User: The target is an anti-sigma factor antagonist from Streptomyces, or possibly one domain of it: MKSFTVTVEQQPGLTLITVAGELDLQTLPAVEDATVVVPLGGKVLHVELSGVPFMDSSGLNLLLRLRRRMRQEAGHLVVSGLQEQPAGLLRLTGTYELLTAADSVGVTSPVGRRSPSRV

The starting binder is a nanobody: QVQLAETGGGLVQPGGARTLSCAASESISSFQVMGWYRQAPGKPRELVAEIFPLGLAWYGDSLKGRFTISRDNAANTVNLQMNNLAPEDTALYYCNAFKLVSGPLREYWGQGTQVTVSS

Predicted structure:
């Protein structure tokens, strides 16, 4: 029997959604429901996928929708724990860097942040 | 020095069609995503369509399947085919792109092209 779980942890400025099981058209509504009840404005939405061994195109479309929603609300999507198959899907579709790289909006200077006096 | 330039705007009658083109100063294959946004007077800028490097496309919910985004590698453009235009489609249409540059994604915008649908 395949199980599917979604847990939500909210803190100021951060919502963590942890997913375990196969993410596909049948299980995707549970994740969508979790994101609807969460106030996401101006904050980080972290989707943790280390429990997800398989994801299909509906799962990918969900991640892209969440990224767009967070950008519209001046927030950020963080995706972590991509296993081999989900990471492969992202690479096959050309979406891996888009979904895993940090956005430049509100990002500090990447090189100049190391203190010049601390080498 | 990425530059994006939109063409194809203008006046169109209700029910009409129009194709917008976005030319880029670099190969369109170098971007992690390219797309079209629009902004009507007094409204926030909204996503119209995005296209990813390997052809996956996304559309804003309000478009009712009337718009198609595509790549033209020979012309080095990303195009937006708009059909069955209505007065509510009147807006300034912007080309947008993200490119991975030395770590963070960097966002680029064109100057916009006006589409006006007569009422």
């Amino acid at each position: 029997m395949k199980s599917f779980t979604v847990t939500v942890e909210q803190q100021p400025g951060l919502t963590l959604i942890t997913v375990a099981g196969e993410l596909d058209l049948q299980t995707l509504p549970a994740v969508e429901d979790a994101t609807v009840v969460v106030p996401l404005g101006g904050k980080v939405l972290h989707v943790e996928l280390s429990g997800v061994p398989f994801m299909d195109s509906s799962g990918l479309n969900l991640l892209l929708r969440l990224r767009r929603r967070m950008r519209q609300e001046a927030g950020h999507l963080v995706v972590s724990g991509l296993q081999e198959q989900p990471a492969g899907l992202l690479r096959l579709t050309g979406t891996y860097e888009l979904l895993t790289a940090a956005d430049s909006v509100g990002v500090t200077s990447p090189v100049g942040r190391r203190s010049p006096s601390r080498v | 020095q990425v530059q994006l330039a939109e063409t194809g705007g203008g006046l169109v009658q209700p029910g009409g069609a129009r194709t917008l083109s976005c030319a880029a100063s670099e190969s369109i294959s170098s971007f992690q995503v390219m797309g079209w946004y629009r902004q009507a007077p007094g409204k926030p800028r909204e996503l119209v369509a995005e296209i990813f490097p390997l052809g996956l496309a996304w559309y804003g919910d309000s478009l009712k399947g009337r718009f198609t985004i595509s790549r033209d590698n020979a012309a080095n453009t990303v195009n937006l085919q708009m059909n069955n235009l209505a007065p509510e489609d009147t807006a300034l249409y912007y080309c947008n792109a993200f490119k991975l540059v030395s770590g963070p994604l960097r966002e680029y915008w064109g100057q916009g092209t006006q589409v006006t649908v007569s009422s």

Where do they meet?

Model: At a mostly helical site. The target presents Arg67, Arg68 and Arg71 beside a patch formed by Leu64, Thr95 and Leu98, with Glu97 and the loop at Ala101 to Asp103 nearby. All three nanobody CDRs and some framework residues take part. Numbering is sequential along each chain, with no antibody scheme. Every structure and outcome here is a prediction, with no measured affinity behind it.

User: What happens with p.Phe52Tyr, p.Pro53Ser and p.Gly103Leu in the binder?

Model: The modelled interaction gets weaker. Originally, binder Phe52 rests against target Leu64, Thr95 and Leu98, binder Pro53 meets target Gly94, and binder Gly103 grazes target Ala101. The mutant has no reliable placement, and no single swap can be blamed.

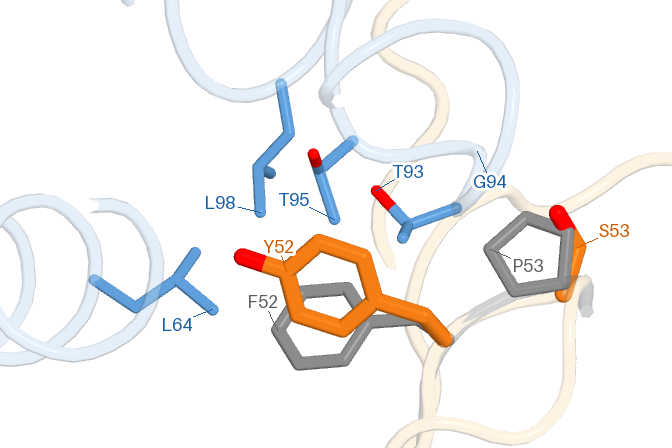
Swaps p.Phe52Tyr and p.Pro53Ser are overlaid on the earlier pose, old side chains gray and new orange, with target residues including Leu64, Gly94 and Leu98 blue. These views use one predicted model apiece and draw its polar contacts as dashes; the text goes by what most predictions agree on, which may be fewer bonds.

User: And p.Leu105Ser?

Model: The modelled interface deteriorates. Leu105 in CDR3 lies against target Leu98 and Ala101, while its backbone hydrogen-bonds to target Ala102 and Ser104. The mutant's pose is uncertain, but serine has the same backbone groups, so lost hydrophobic contact is the likely cause.

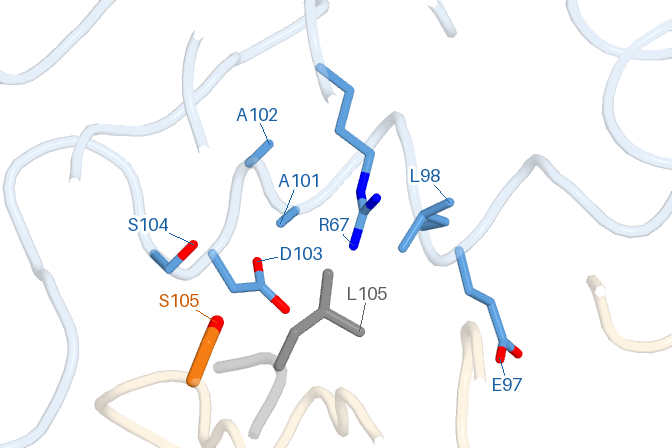
Swap p.Leu105Ser appears with target Leu98, Ala101, Ala102 and Ser104.

User: What about p.Val33Met, p.Leu100Ala and p.Pro104Phe?

Model: The modelled interaction weakens, so the starting design remains the current lead. There, binder Val33 contacts target Leu98, binder Leu100 contacts target Glu97, and binder Pro104 hardly reaches the target. Methionine might crowd its site or alanine leave a gap, but no trustworthy pose settles it.

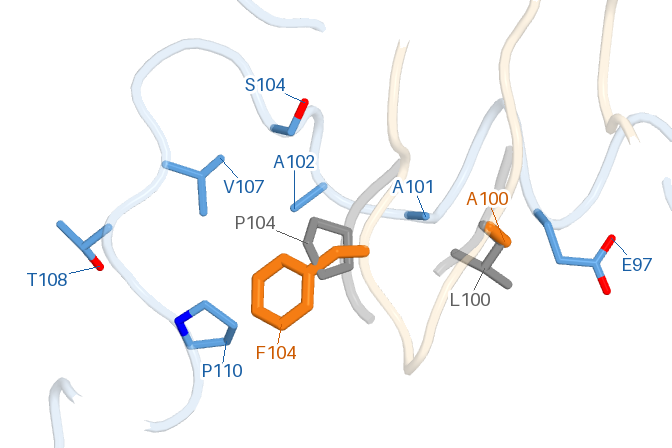
Swaps p.Pro104Phe and p.Leu100Ala are overlaid on the earlier pose near target Glu97, Ala102 and Ser104.

User: How do p.Pro53Glu and p.Pro104Ile fare?

Model: The modelled interface improves, and this mutant becomes the current lead. In CDR3, Ile104 settles against target Asp103 and Ser104, where proline only brushes target Ala102 and Ser104. In CDR2, Glu53 makes less contact with target Gly94 than proline does. That suggests isoleucine supplies the gain, though neither swap is isolated.

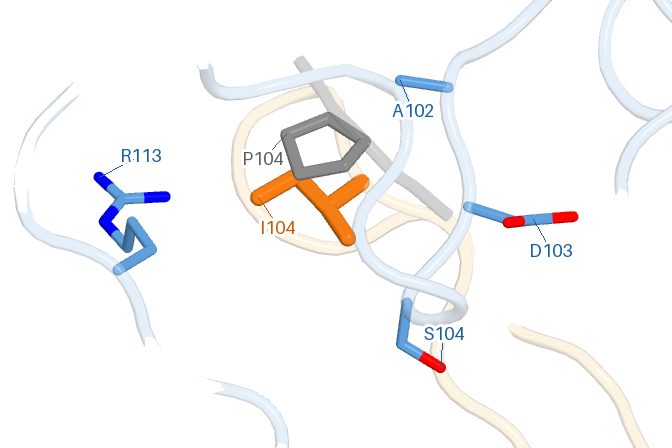
Swap p.Pro104Ile is shown beside target Ala102, Asp103 and Ser104.

User: What comes of p.Glu53Leu, p.Leu54Gly and p.Ile104Ser?

Model: Together they weaken the modelled interaction. In the current lead, binder Leu54 covers target Thr93 and Gly94, binder Ile104 meets target Asp103 and Ser104, and binder Glu53 skims target Gly94. Glycine and serine both remove nonpolar surface, a plausible cost, although the mutant cannot be placed reliably.

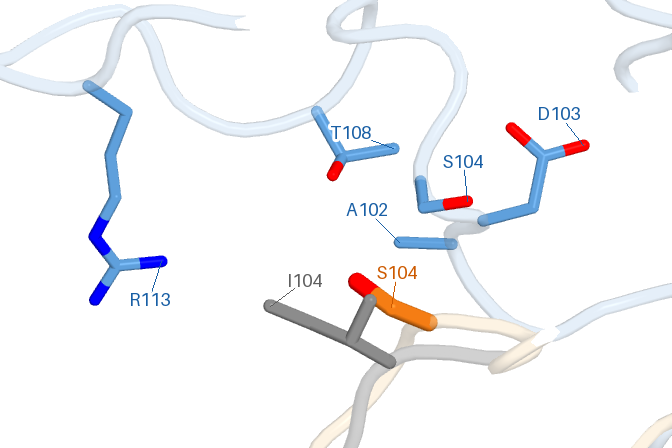
Swap p.Ile104Ser is overlaid on the earlier pose by target Asp103 and Ser104.

User: And p.Val33Phe with p.Trp58Glu?

Model: The modelled interface deteriorates sharply. Trp58 in CDR2 spreads across target Asn61, Arg65 and Arg68. Glutamate complements arginine's charge but lacks that broad ring, while phenylalanine may be too bulky where binder Val33 meets target Leu98. With the pose unresolved, either could be responsible.

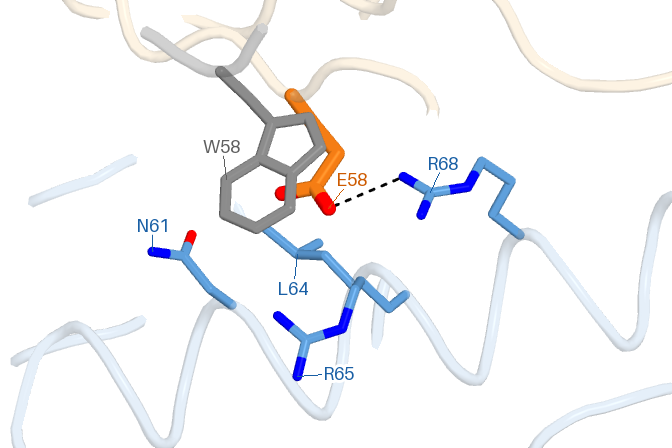
Swap p.Trp58Glu appears with target Asn61, Leu64, Arg65 and Arg68.

User: What about p.Leu54Gly, p.Ile104Leu and p.Glu107Asp?

Model: The modelled interaction gets weaker. These swaps remove the side chain facing target Thr93 and Gly94, reshape the one against target Asp103 and Ser104, and shorten the acid that forms salt bridges with target Arg71 and Arg118. No dependable pose shows which matters.

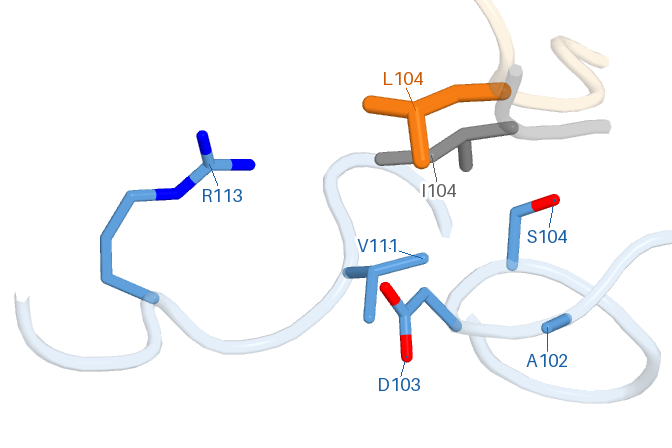
Swap p.Ile104Leu is drawn with target Ala102, Asp103 and Ser104.

User: How about p.Val33Ile and p.Phe98Gln?

Model: This pair makes the modelled interface deteriorate. Binder Phe98 lies against target Arg71, and binder Val33 against target Leu98. Aromatic rings suit arginine's flat, charged group, so losing one may hurt, as may isoleucine's extra bulk. The new contacts are uncertain.

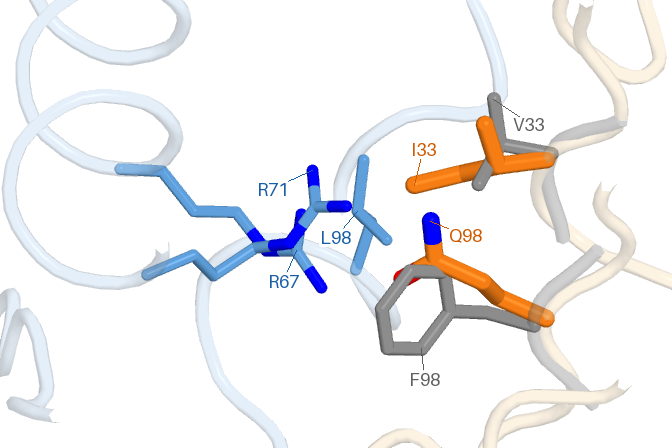
Swaps p.Phe98Gln and p.Val33Ile are overlaid on the earlier pose with target Arg67, Arg71 and Leu98.

User: What does p.Glu107Asp do alone?

Model: The modelled interaction gets much weaker. Glu107 in CDR3 pairs with target Arg71 and Arg118, whereas the mutant finds no convincing pose. Aspartate keeps the charge but is one carbon shorter, so reach seems to matter in the current lead.

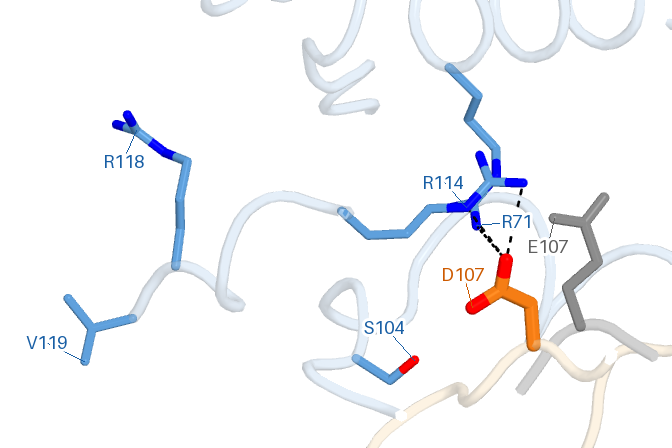
Swap p.Glu107Asp is shown with target Arg71, Arg114 and Arg118.

User: And p.Ile104Ser plus p.Leu105Ile?

Model: The modelled interface deteriorates badly. Binder Ile104 and Leu105 together lie along target Leu98 and Ala101 to Ser104, with backbone hydrogen bonds from the leucine. Serine offers less surface, and isoleucine's branching near the backbone could disturb those bonds, but the mutant's placement is too doubtful to tell.

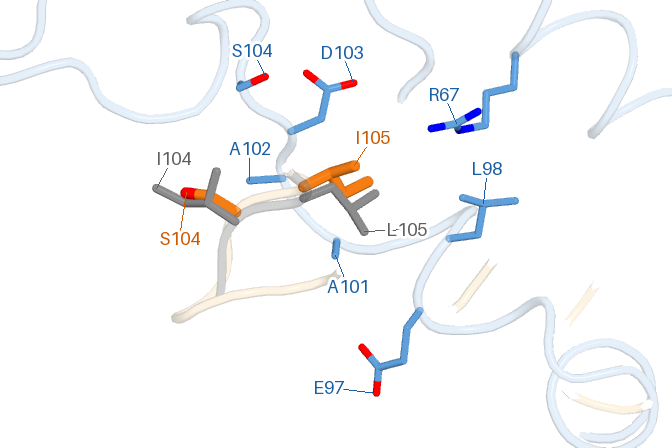
Swaps p.Leu105Ile and p.Ile104Ser are overlaid on the earlier pose along target Leu98 and Ala101 to Ser104.

User: What happens with p.Leu100Asn?

Model: It leaves the modelled interaction far weaker. Leu100 in CDR3 leans on target Glu97, and no clear pose emerges with asparagine. Even glutamate has a nonpolar stretch, which leucine probably covers better than a polar amide can.

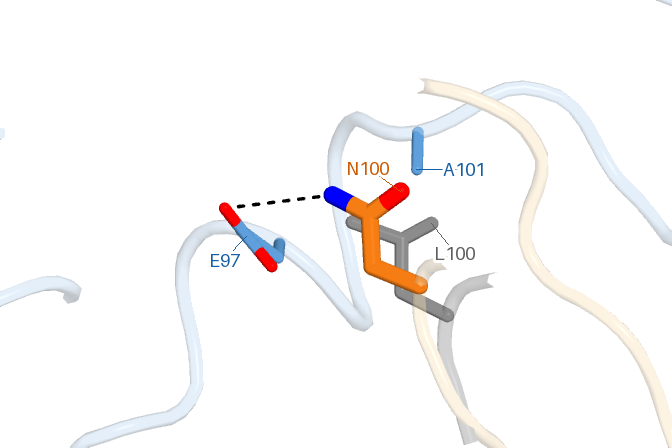
Swap p.Leu100Asn appears beside target Glu97 and Ala101.

User: What about p.Gln32Tyr, p.Phe98Thr and p.Gly103Tyr?

Model: The modelled interface deteriorates greatly. Binder Gln32 lightly touches target Gly94, Glu97 and Leu98, and binder Gly103 grazes target Ala101 and Ala102. Tyrosines may not fit there, and threonine removes the ring against target Arg71. Without a credible pose, the cause stays open.

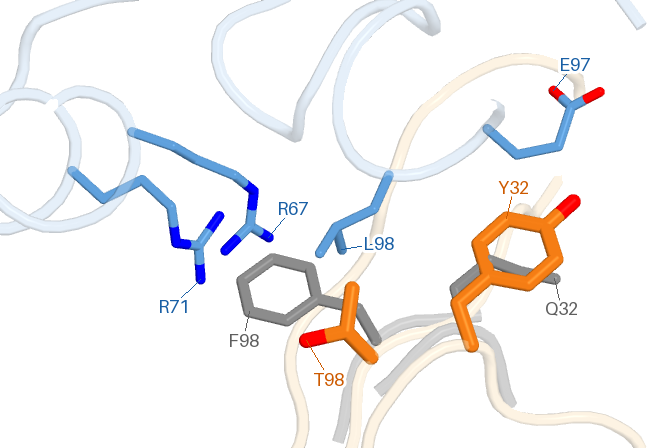
Swaps p.Phe98Thr and p.Gln32Tyr are drawn with target Arg67, Arg71, Glu97 and Leu98.

User: What does p.Phe52Tyr do alone?

Model: The modelled interaction gets much stronger, making this mutant the current lead. Tyr52 in CDR2 keeps the ring's contacts with target Leu64, Thr95 and Leu98 and adds a hydrogen bond to target Arg68. Binder Gln32 and Glu50 gain contact with target Leu98 and Arg68 respectively, while binder Trp58 loses target Arg65.

The hydroxyl probably helps by adding a polar anchor without sacrificing packing. The first mutant also carries this swap, so its companion swaps or the different background presumably mask the benefit there.

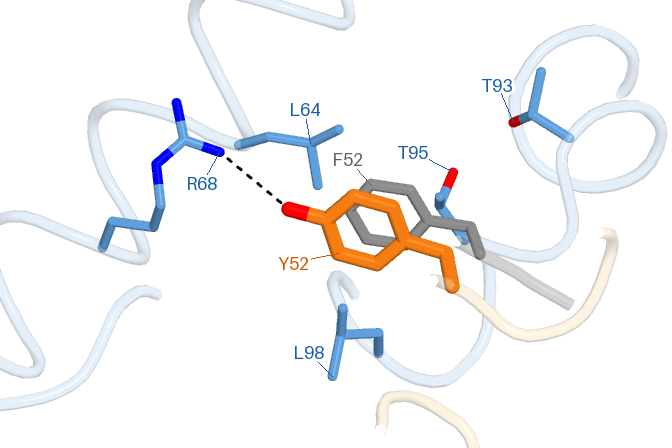
Swap p.Phe52Tyr is shown among target Leu64, Arg68, Thr95 and Leu98.

User: And p.Glu53Leu, p.Phe98Glu and p.Glu107Asp?

Model: The modelled interface improves, and all three enter the current lead. Binder Glu98 still lies against target Arg71, as phenylalanine does, and adds salt bridges to target Arg67 and Arg71. Binder Leu53 keeps contact with target Gly94 while removing a negative charge near target Glu97. Binder Asp107 retains the bridge to target Arg71.

Better charge matching is a reasonable explanation, but no swap earns individual credit. Since p.Glu107Asp alone is very costly in an earlier lead, it may merely be tolerated or outweighed here.

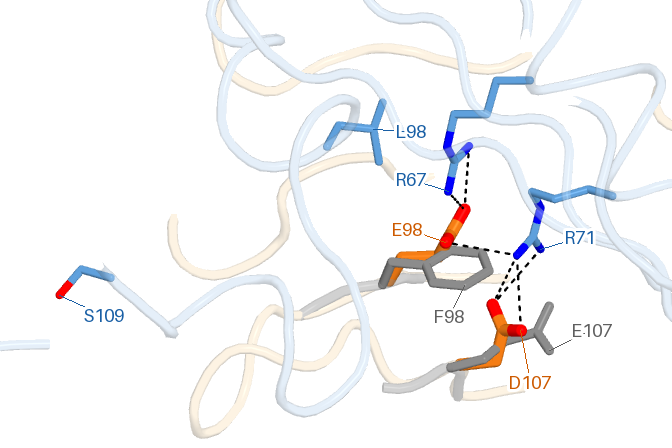
Swaps p.Glu107Asp and p.Phe98Glu appear with target Arg67 and Arg71.

User: How do p.Tyr52Ser and p.Leu105Trp fare?

Model: The modelled interaction becomes far weaker. Binder Ser52 hydrogen-bonds to the backbone of target Thr93 but loses tyrosine's packing and its bond to target Arg68. Binder Trp105 keeps target Leu98 and trades target Ala101 for Glu97 and Asp103.

The nanobody shifts: its Leu56 and Trp58 find new contacts, but its Glu50 and Trp58 leave target Arg68 and its Tyr37 loses a hydrogen bond to target Arg71. The gains apparently cannot replace that hold on the arginines.

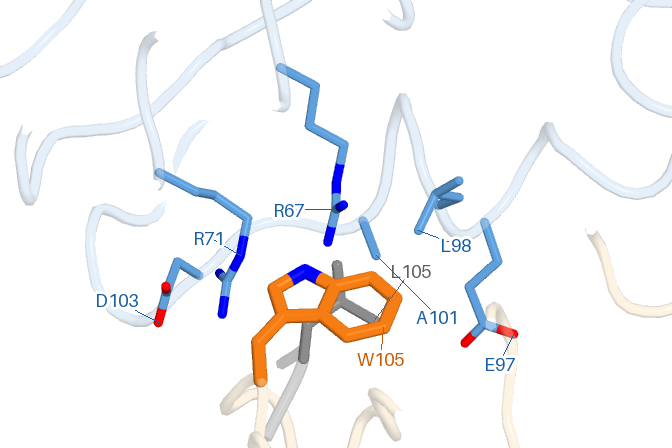
Swap p.Leu105Trp is drawn with target Glu97, Leu98, Ala101 and Asp103.

User: What about p.Leu100Phe?

Model: The modelled interface deteriorates severely. Binder Phe100 keeps leucine's contact with target Glu97 and also reaches target Ala101, but the pose moves. Although binder Leu56 gains target Thr93, binder Gln32, Tyr37 and Leu105 lose their respective links to target Leu98, Arg71 and Ala101. The larger ring seems to displace its neighbours.

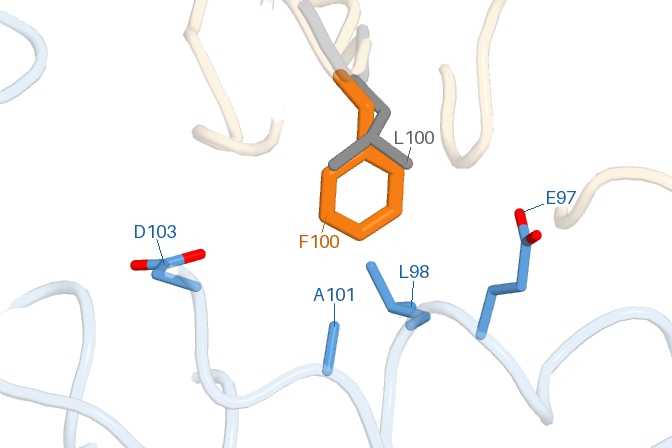
Swap p.Leu100Phe appears near target Glu97 and Ala101, with the old binder overlaid on the new pose.

User: Which design comes out best?

Model: The one carrying p.Phe52Tyr, p.Pro53Leu, p.Phe98Glu, p.Pro104Ile and p.Glu107Asp relative to the start: QVQLAETGGGLVQPGGARTLSCAASESISSFQVMGWYRQAPGKPRELVAEIYLLGLAWYGDSLKGRFTISRDNAANTVNLQMNNLAPEDTALYYCNAEKLVSGILRDYWGQGTQVTVSS

Its modelled interaction is much stronger than the starting design's, and its interface is predicted with confidence.

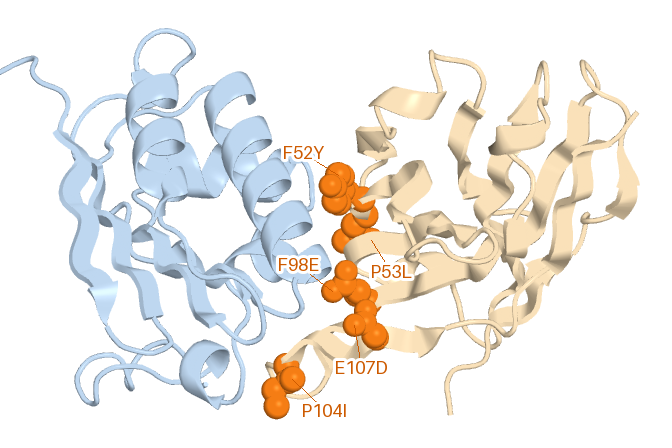
The whole final complex shows the target in pale blue and the binder in pale orange, with changed side chains as orange spheres.

User: So what does this target want from a binder?

Model: The predictions favor nonpolar packing around target Leu98 combined with polar partners for the arginines. Binder Tyr52 does both and is the clearest single gain. Binder Glu50, Leu47 and Trp58 also engage target Arg68, while binder Tyr37 and acids at 98 and 107 meet target Arg71. The acid length tolerated at 107 appears to depend on context.

They also favor leucine at binder positions 100 and 105. Val33, Leu53, Leu54 and Ile104 belong to the best binder too, though their support comes only from combined swaps. The predictions argue against small polar residues at binder 100 or 105, an aromatic ring at 100 and, less certainly, losing the rings at 52 or 58.